Antibody Fv designs against a bacterial 8-oxo-dGTP diphosphatase

Target, 8-oxo-dGTP diphosphatase: MIHVSAAIIKKETGEILICQRGAGGVCEYLWEFPGGKLEPGETSEECLLRECREELGIEIMVQELFAQTTYAYPEITIAFSFFRAKLIQGEPKAEVHESIKWVLPVELKFYEFCPADVAVVERLLVNQ

Starting Fv, with VH and VL each numbered sequentially: VH: QVQLVESGAEVKKPGSSVKVSCKASGGSFRSLIISWVRQAPGQGPEWMGGIYPSLGYIKYAPKFQGRVTITADDFAGTVYMELSSLRSEDTAMYYCAKYTRTRRGGYFDVWGKGTTVTVSS VL: QSVLTQPPSVSAAPGQKVTISCSGSSSIFEHFSLSWYQQLPGTAPKLLIYDNNERPSGIPDRFSGSKSGTSATLGITGLQTGDEADYYCGTRPFGVSGYMVFGGGTKLTVL

Co-folded model of the target and the binder:
């Protein structure tokens, strides 16, 4: 089973960062929270700090675990851990993503998410 | 080029179920996103639900949640839609259609010719 | 269907231009792209326009699309009797579920 960490990054306005996947692949053009696979010996916090620097060029503060989910793709099951986080420094850049956006929680309804993120999005929509 | 062919017309009694198939050819079946769209006489199209076999992911329109079941058989290259508890209002043309996602939504670029389901007592 | 509103019918003479409108909320039109479908009598719908203004291969350039604010428009120039059909706009519905909601349709009559 593969383990992935993702960050629900909030800035002072209350907006959350969401990222759109590019062309190709099974989640083409679907939206997701930023993150990635843990590397050997890496904590979830270390993973999120590294992934946010590499993919977005930002510094974050990782906060509490918000949700854990699993999604069974036809060939593999992935375990996801979603952490709340705050933006500390930088402006996110779409280096590897088709698009990135800051959105208020109520605006999440305008975006189609990867299946693994849907339950988390629904929770954020209810708990605004 | 992807082609979609629905199963033949059906006549059903109220309260029964119907299962319609959609055979996909001319592409990689697992990569297709297939929806079911119906159209009652004199009405516009209505999206019922869709399946993306590569993700194992199925969506249903809220109106049909609990009455519709969509499945896929990768070996047969076929998507199925079953609508239960049929009423006369379910009399319509039923289409399968290929969904193509874009940066801000998507569209249906390939449609089957459709199949009629008639619900009468 | 309440999401997208179309006039029930339009008409024009052969060789003329017609436009068909599709009204939606500014929030939907700000976030989601629109597609247009032609349905000739007795046939399945056929894609005419995607991503607001793009034509798939095989659709002639006399069909055009635009979208701004709360309104989208399908334009058809050089009208032919074969263009007589029902025309539907479609876009993504609200929420995290659903692929498409369609307008109620516009019947084009070529007189």
């Amino acid at each position: 089973m593969i383990h992935v960490s993702a960050a629900i990054i909030k800035k002072e306005t209350g907006e959350i960062l969401i990222c759109q996947r590019g062309a190709g692949g099974v989640c083409e053009y679907l939206w997701e929270f930023p993150g990635g696979k843990l590397e050997p010996g890496e904590t979830s916090e270390e993973c999120l700090l590294r992934e946010c620097r590499e993919e977005l060029g930002i510094e974050i503060m990782v906060q509490e675990l918000f949700a854990q989910t699993t999604y069974a793709y036809p060939e593999i099951t992935i375990a996801f851990s979603f952490f709340r986080a705050k933006l500390i420094q930088g402006e996110p850049k779409a280096e590897v993503h088709e698009s990135i956006k800051w959105v208020l929680p109520v605006e999440l309804k305008f975006y189609e998410f990867c299946p693994a993120d849907v339950a988390v999005v629904e929770r954020l929509l209810v708990n605004q | 080029q992807v082609q979609l062919v629905e199963s033949g017309a059906e006549v059903k009694k109220p309260g029964s179920s119907v299962k319609v198939s959609c055979k996909a050819s001319g592409g990689s079946f697992r990569s297709l996103i297939i929806s079911w769209v119906r159209q009652a006489p004199g009405q516009g199209p209505e999206w019922m639900g869709g399946i993306y076999p590569s993700l194992g992911y199925i969506k249903y329109a809220p109106k049909f949640q609990g009455r519709v079941t969509i499945t896929a058989d990768d070996f047969a290259g076929t998507v199925y839609m079953e609508l239960s508890s049929l009423r006369s209002e379910d009399t319509a043309m039923y289409y399968c259609a290929k969904y193509t996602r874009t940066r801000r939504g998507g569209y249906f670029d390939v449609w089957g010719k459709g199949t009629t389901v008639t619900v009468s007592s | 269907q309440s999401v997208l509103t179309q006039p029930p019918s339009v008409s024009a003479a052969p060789g003329q231009k017609v436009t068909i409108s599709c009204s939606g909320s500014s929030s939907i039109f700000e976030h989601f792209s629109l597609s247009w479908y032609q349905q000739l009598p007795g046939t399945a719908p056929k894609l005419l326009i995607y991503d607001n203004n793009e034509r798939p291969s095989g659709i002639p350039d006399r069909f055009s699309g635009s979208k701004s604010g709360t309104s989208a428009t399908l334009g058809i120039t050089g009208l032919q009797t074969g263009d007589e059909a029902d025309y539907y706009c479609g876009t993504r519905p609200f929420g995290v579920s659903g692929y498409m909601v369609f307008g109620g349709g516009t019947k084009l009559t070529v007189l």

All structures and effects on binding described here were computed, and are presumably reasonable estimates, but none was measured.

1. The first design made the replacement VL E54K in CDR-L2, where the glutamate had no stable contact with the target. Binding was predicted to be essentially unchanged, and the starting Fv remained the parent. The lysine was equally uninvolved, which probably explained the tolerance of a charge reversal. Elsewhere, VH K59 lost its salt bridge to target E112.

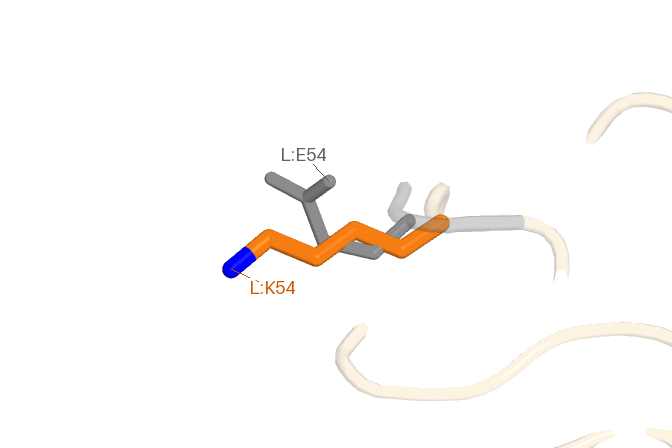
VL E54K, with the old side chain in gray and the new in orange; target residues, blue in these close-ups, are too distant to appear here. Each close-up shows one of several predicted models, with close polar atoms joined by dashes; the text counts only contacts that most of the models share.

2. VH R30N replaced a CDR-H1 arginine that formed a salt bridge with target E75. The change was computed to be neutral and was not retained. Asparagine found no lasting partner, while VH S54 settled against target V26. The ion pair apparently contributed little, as is common when water competes for both charges.

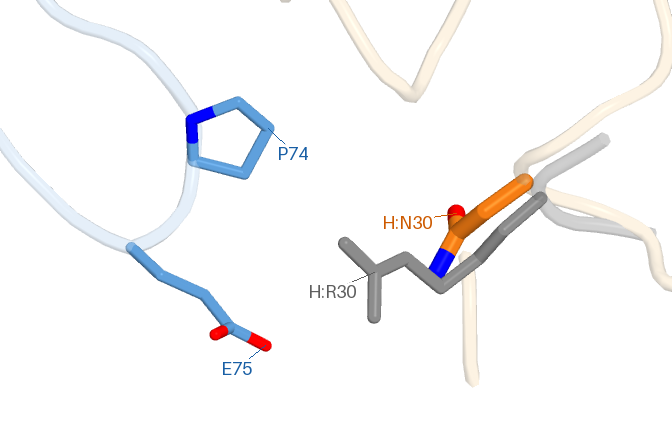
VH R30N beside target P74 and E75.

3. VH R101I was combined with VL H31W. The CDR-H3 arginine had rested on target Y29 and L30 and paired with E112, and the CDR-L1 histidine had lain against target F110. The pair was predicted to impair binding severely and was discarded. No reliable bound arrangement emerged, so neither replacement could be singled out. Removing a positive charge near E112 may have been costly in this parent.

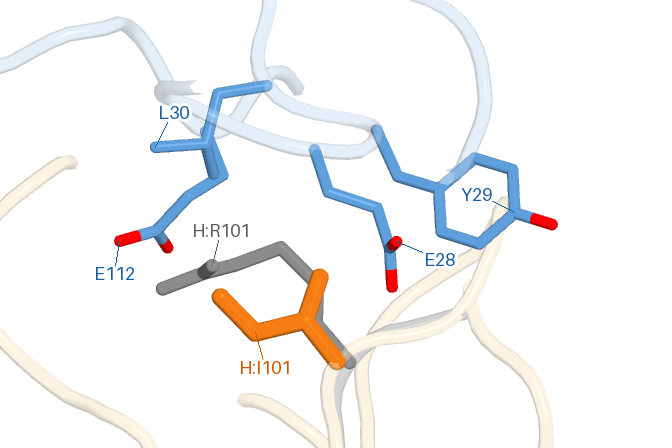
VH R101I with target E28, Y29, L30 and E112.

4. VH R101V altered the same arginine, together with VL F32K and VL F94L, whose phenylalanines both contacted target F110. This design was expected to reduce affinity, and the parent stood. Valine kept the contacts with target Y29 and L30, lysine hydrogen-bonded to the backbone of target K109 and F110, and leucine touched both those residues. However, VH 101 and VH K59 no longer formed salt bridges with E112, and VH G56 lost its backbone bond to target Y71. A new hydrogen bond from VH Y99 to E112 was perhaps a poor substitute for charge pairing.

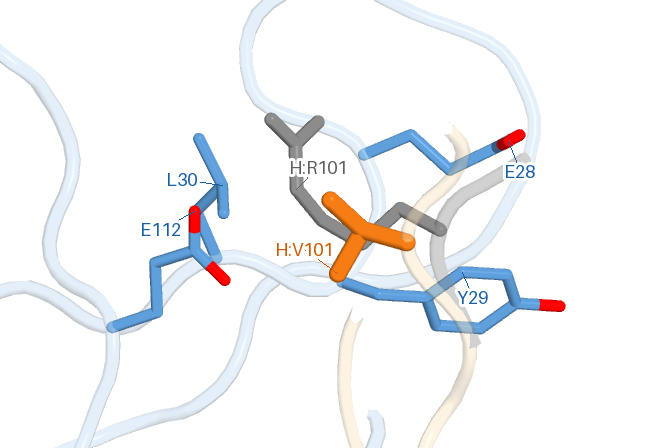
VH R101V among target E28, Y29, L30 and E112.

5. The next design carried VH Y52H, VL S27Y and VL G95S. The CDR-H2 tyrosine had hydrogen-bonded to the backbone of target V26, the serine had touched target F110, and the CDR-L3 glycine had made a main-chain hydrogen bond with target K109. The combination was computed to be unfavorable and was dropped. Histidine and the new tyrosine preserved the former contacts, but VL S95 only grazed K109, and VL V96 gained contact with K109 while leaving target E122. Glycine may have allowed a loop conformation that serine resisted, although its role was not isolated.

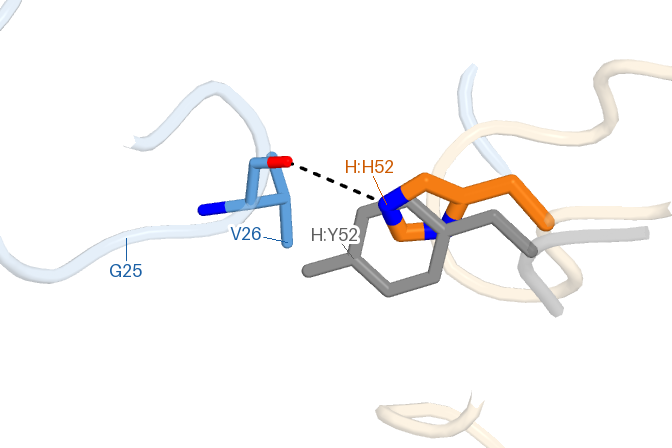
VH Y52H near target G25 and V26.

6. VL S27L changed only the CDR-L1 serine adjoining target F110. No appreciable effect on affinity was expected, and the parent was kept. Leucine made no persistent contact with the target, suggesting that this position added little to the recognition of F110.

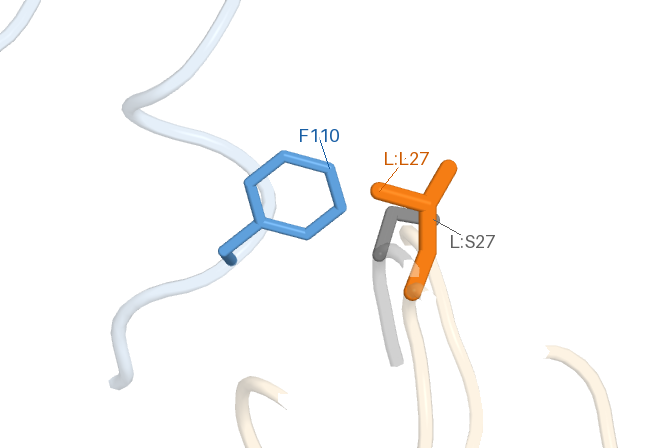
VL S27L and target F110.

7. VH P53K, S54A and Y99R were introduced together. In CDR-H2, the proline had lightly brushed target P74, and the serine V26 and P74; the CDR-H3 tyrosine had scarcely reached target E112. The design was predicted to boost binding and became the parent. VH R99 formed a salt bridge with E112, A54 nestled against V26, and K53 remained marginal. VH Y52 redirected its hydrogen bond to E112, VH K59 lost its bridge, and VH R101 now bonded to the backbone of target V26 and E28. Better complementation of the E112 carboxylate was a plausible cause, though the credit belonged to the set.

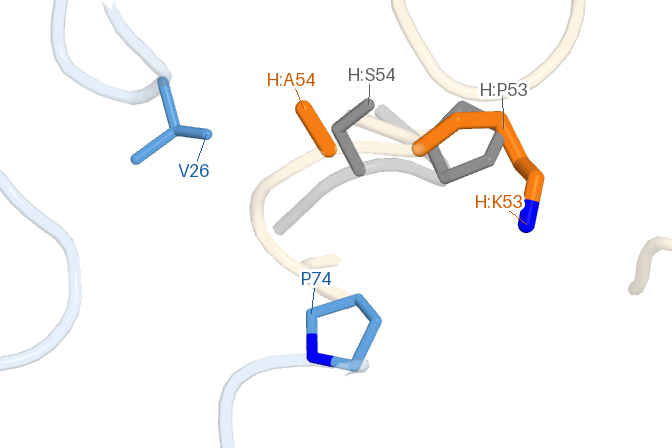
VH S54A and P53K with target V26 and P74.

8. VL F29M, H31W and F94P followed. F29 had no regular target partner, whereas H31 and F94 both leaned on target F110. These replacements were expected to hurt binding and were set aside. Methionine stayed out of contact, proline still met F110, and tryptophan extended to target Y111. Yet VL V96 lost contact with target F113, and VL G98 lost a backbone hydrogen bond to E112. The light-chain loops may have shifted, possibly because F29 had supported them internally.

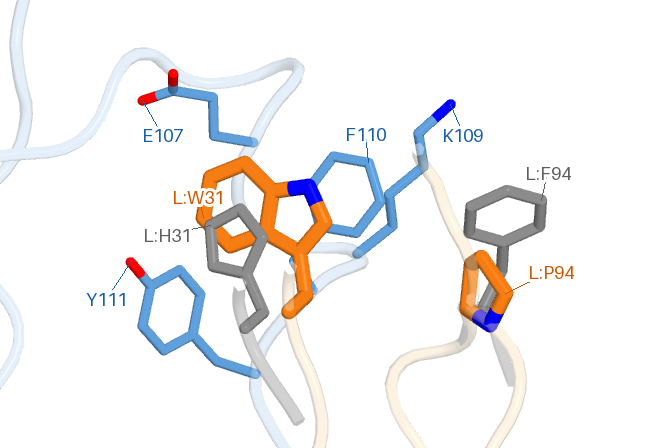
VL H31W and F94P with target E107, K109, F110 and Y111.

9. VH R101I was paired with VL F94P. In this parent, the arginine bonded to the backbone of target V26 and E28 and touched L30, while the phenylalanine contacted target F110. The design was predicted to improve binding, and both replacements were carried forward. Proline maintained the F110 contact, isoleucine only skimmed the target, and VH Y52 lost its bond to E112, so the contacts did not explain the gain. Unlike in design 3, VH R99 was present to pair with E112, which may have made R101 dispensable. Proline may also have stiffened CDR-L3.

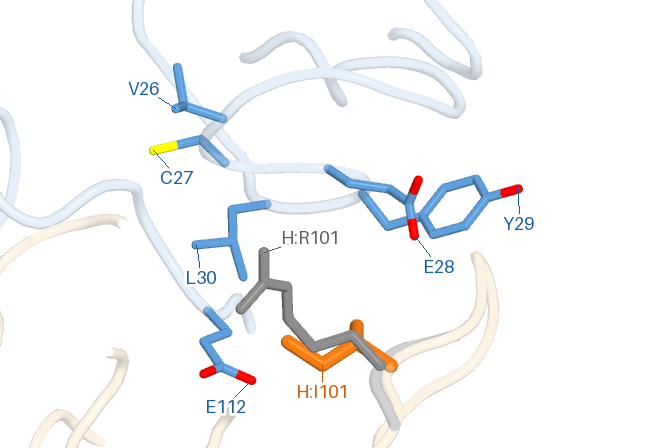
VH R101I with target V26, C27, E28, Y29, L30 and E112.

10. VL H31W, at the histidine against target F110, was next combined with VL P93A, at a proline with no sustained target contact. Predicted binding stayed about level, and neither was adopted. Tryptophan spread across target E107, F110 and Y111, alanine remained unengaged, and VH Y52 regained its bond to E112. The larger ring thus appeared to be accommodated without evident benefit.

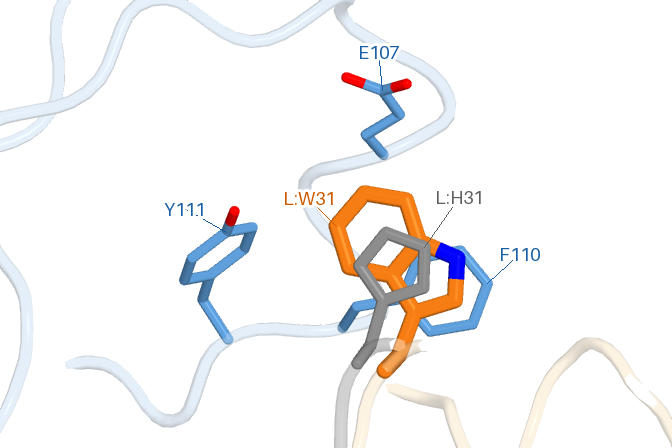
VL H31W against target E107, F110 and Y111.

11. VL E30G removed the side chain of a CDR-L1 glutamate that had no consistent contact with the target. It was predicted to diminish binding sharply and was rejected. Glycine made no contact either. VL V96 lost target E122, while VH Y52 bonded to E112 and VH I101 met target L30, changes that hardly accounted for so large an effect. The added flexibility, or the loss of an internal interaction, may have disturbed a loop that faced F110.

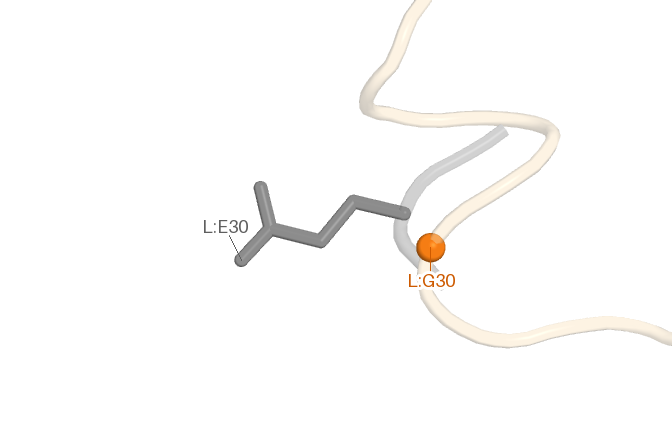
VL E30G, with no target residue near enough to be drawn.

12. VL Y99D replaced a CDR-L3 tyrosine in glancing contact with target E112. The replacement was expected to enhance affinity, and this design became the parent. The aspartate lay close to E112, an apposition of like charges that would ordinarily be repulsive. VH Y52 recovered its bond to E112, and VL P94 reached target K109. The effect was probably indirect: the smaller, acidic side chain may have helped to arrange the binder's basic residues around E112.

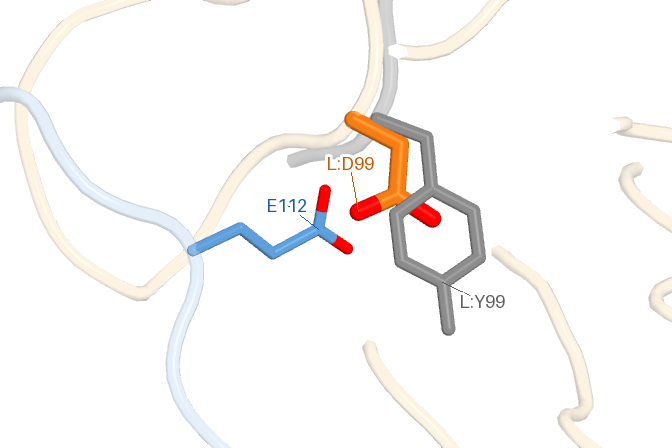
VL Y99D beside target E112.

13. VH Y52W exchanged the tyrosine that hydrogen-bonded to target E112. This was computed to be unfavorable for binding, and tyrosine was retained. The indole lay against target L30 and E112 without forming the bond. Since design 9 had also lacked that bond, the greater bulk beside the carboxylate may have mattered as well as the missing hydroxyl.

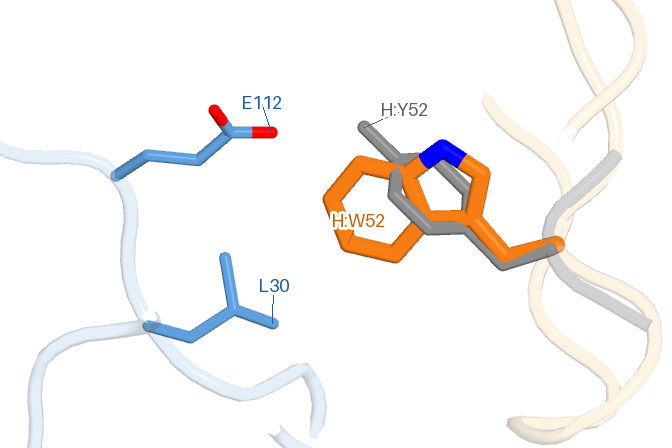
VH Y52W with target L30 and E112.

14. VH K53M, VL S27F and VL D99K altered, respectively, a lysine at the fringe of target P74, the serine on target F110 and the aspartate near target E112. Together they were expected to reduce affinity greatly, and the parent was unchanged. Methionine and phenylalanine kept the previous contacts, but the new lysine did not engage E112. VH K59 and VL R92 lost their salt bridges to that glutamate, although VL V96 gained contacts with target F113. Another cation may have disrupted an already basic cluster, but D99K was not tested alone.

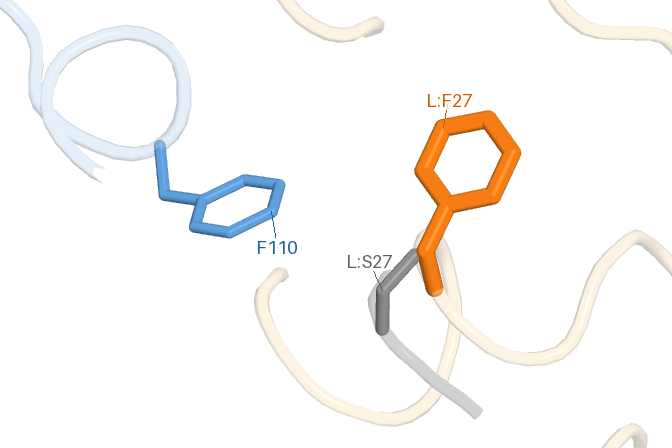
VL S27F next to target F110.

15. VH R99K replaced the CDR-H3 arginine paired with target E112. Binding was computed to be much the same, and arginine was kept. Lysine preserved the salt bridge, while VL R92 traded its own for hydrogen bonds to the backbone of target K109 and Y111. Positive charge at VH 99 seemed to matter more than the group carrying it.

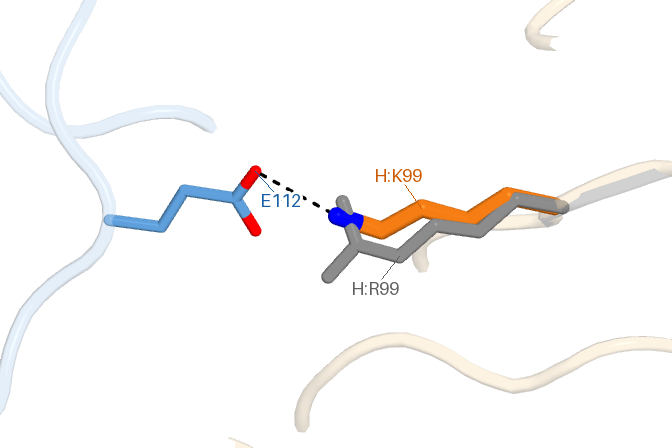
VH R99K with target E112.

Design 12 was the best overall and was predicted to bind far better than the starting Fv. It carried VH P53K, S54A, Y99R and R101I, and VL F94P and Y99D.

Final Fv: VH: QVQLVESGAEVKKPGSSVKVSCKASGGSFRSLIISWVRQAPGQGPEWMGGIYKALGYIKYAPKFQGRVTITADDFAGTVYMELSSLRSEDTAMYYCAKRTITRRGGYFDVWGKGTTVTVSS VL: QSVLTQPPSVSAAPGQKVTISCSGSSSIFEHFSLSWYQQLPGTAPKLLIYDNNERPSGIPDRFSGSKSGTSATLGITGLQTGDEADYYCGTRPPGVSGDMVFGGGTKLTVL

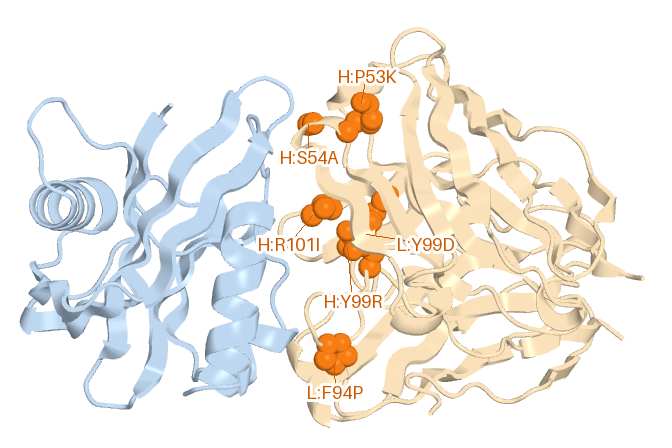
The final complex, with the target in pale blue, the binder in pale orange and side chains that differ from the start as orange spheres.

The predictions favored a binder that surrounded the loop glutamate E112 of the target with complementary groups: arginine or lysine at VH 99, the cations VH K59 and VL R92, and the hydroxyl of VH Y52. Beside this cluster, aspartate was preferred to tyrosine at VL 99, and isoleucine was acceptable at VH 101 in designs containing VH R99. The helical target residues K109 and F110 were met by the rings of VL H31, F32 and P94 and the backbone of VL G95, with the small hydrophobic VL V96 on target V118 and E122.

Other modelled contacts were retained without their residues ever being replaced. VH L55 and Y57 covered target P115, the VH L55 and G56 backbone bonded to target Y71, and VH R103 paired with target E98. The predictions argued against glycine at VL 30 and tryptophan at VH 52 and, less certainly, against serine at VL 95 and lysine at VL 99. They offered no reward for larger side chains at VL 27 or 31, and showed no need for a salt bridge to target E75.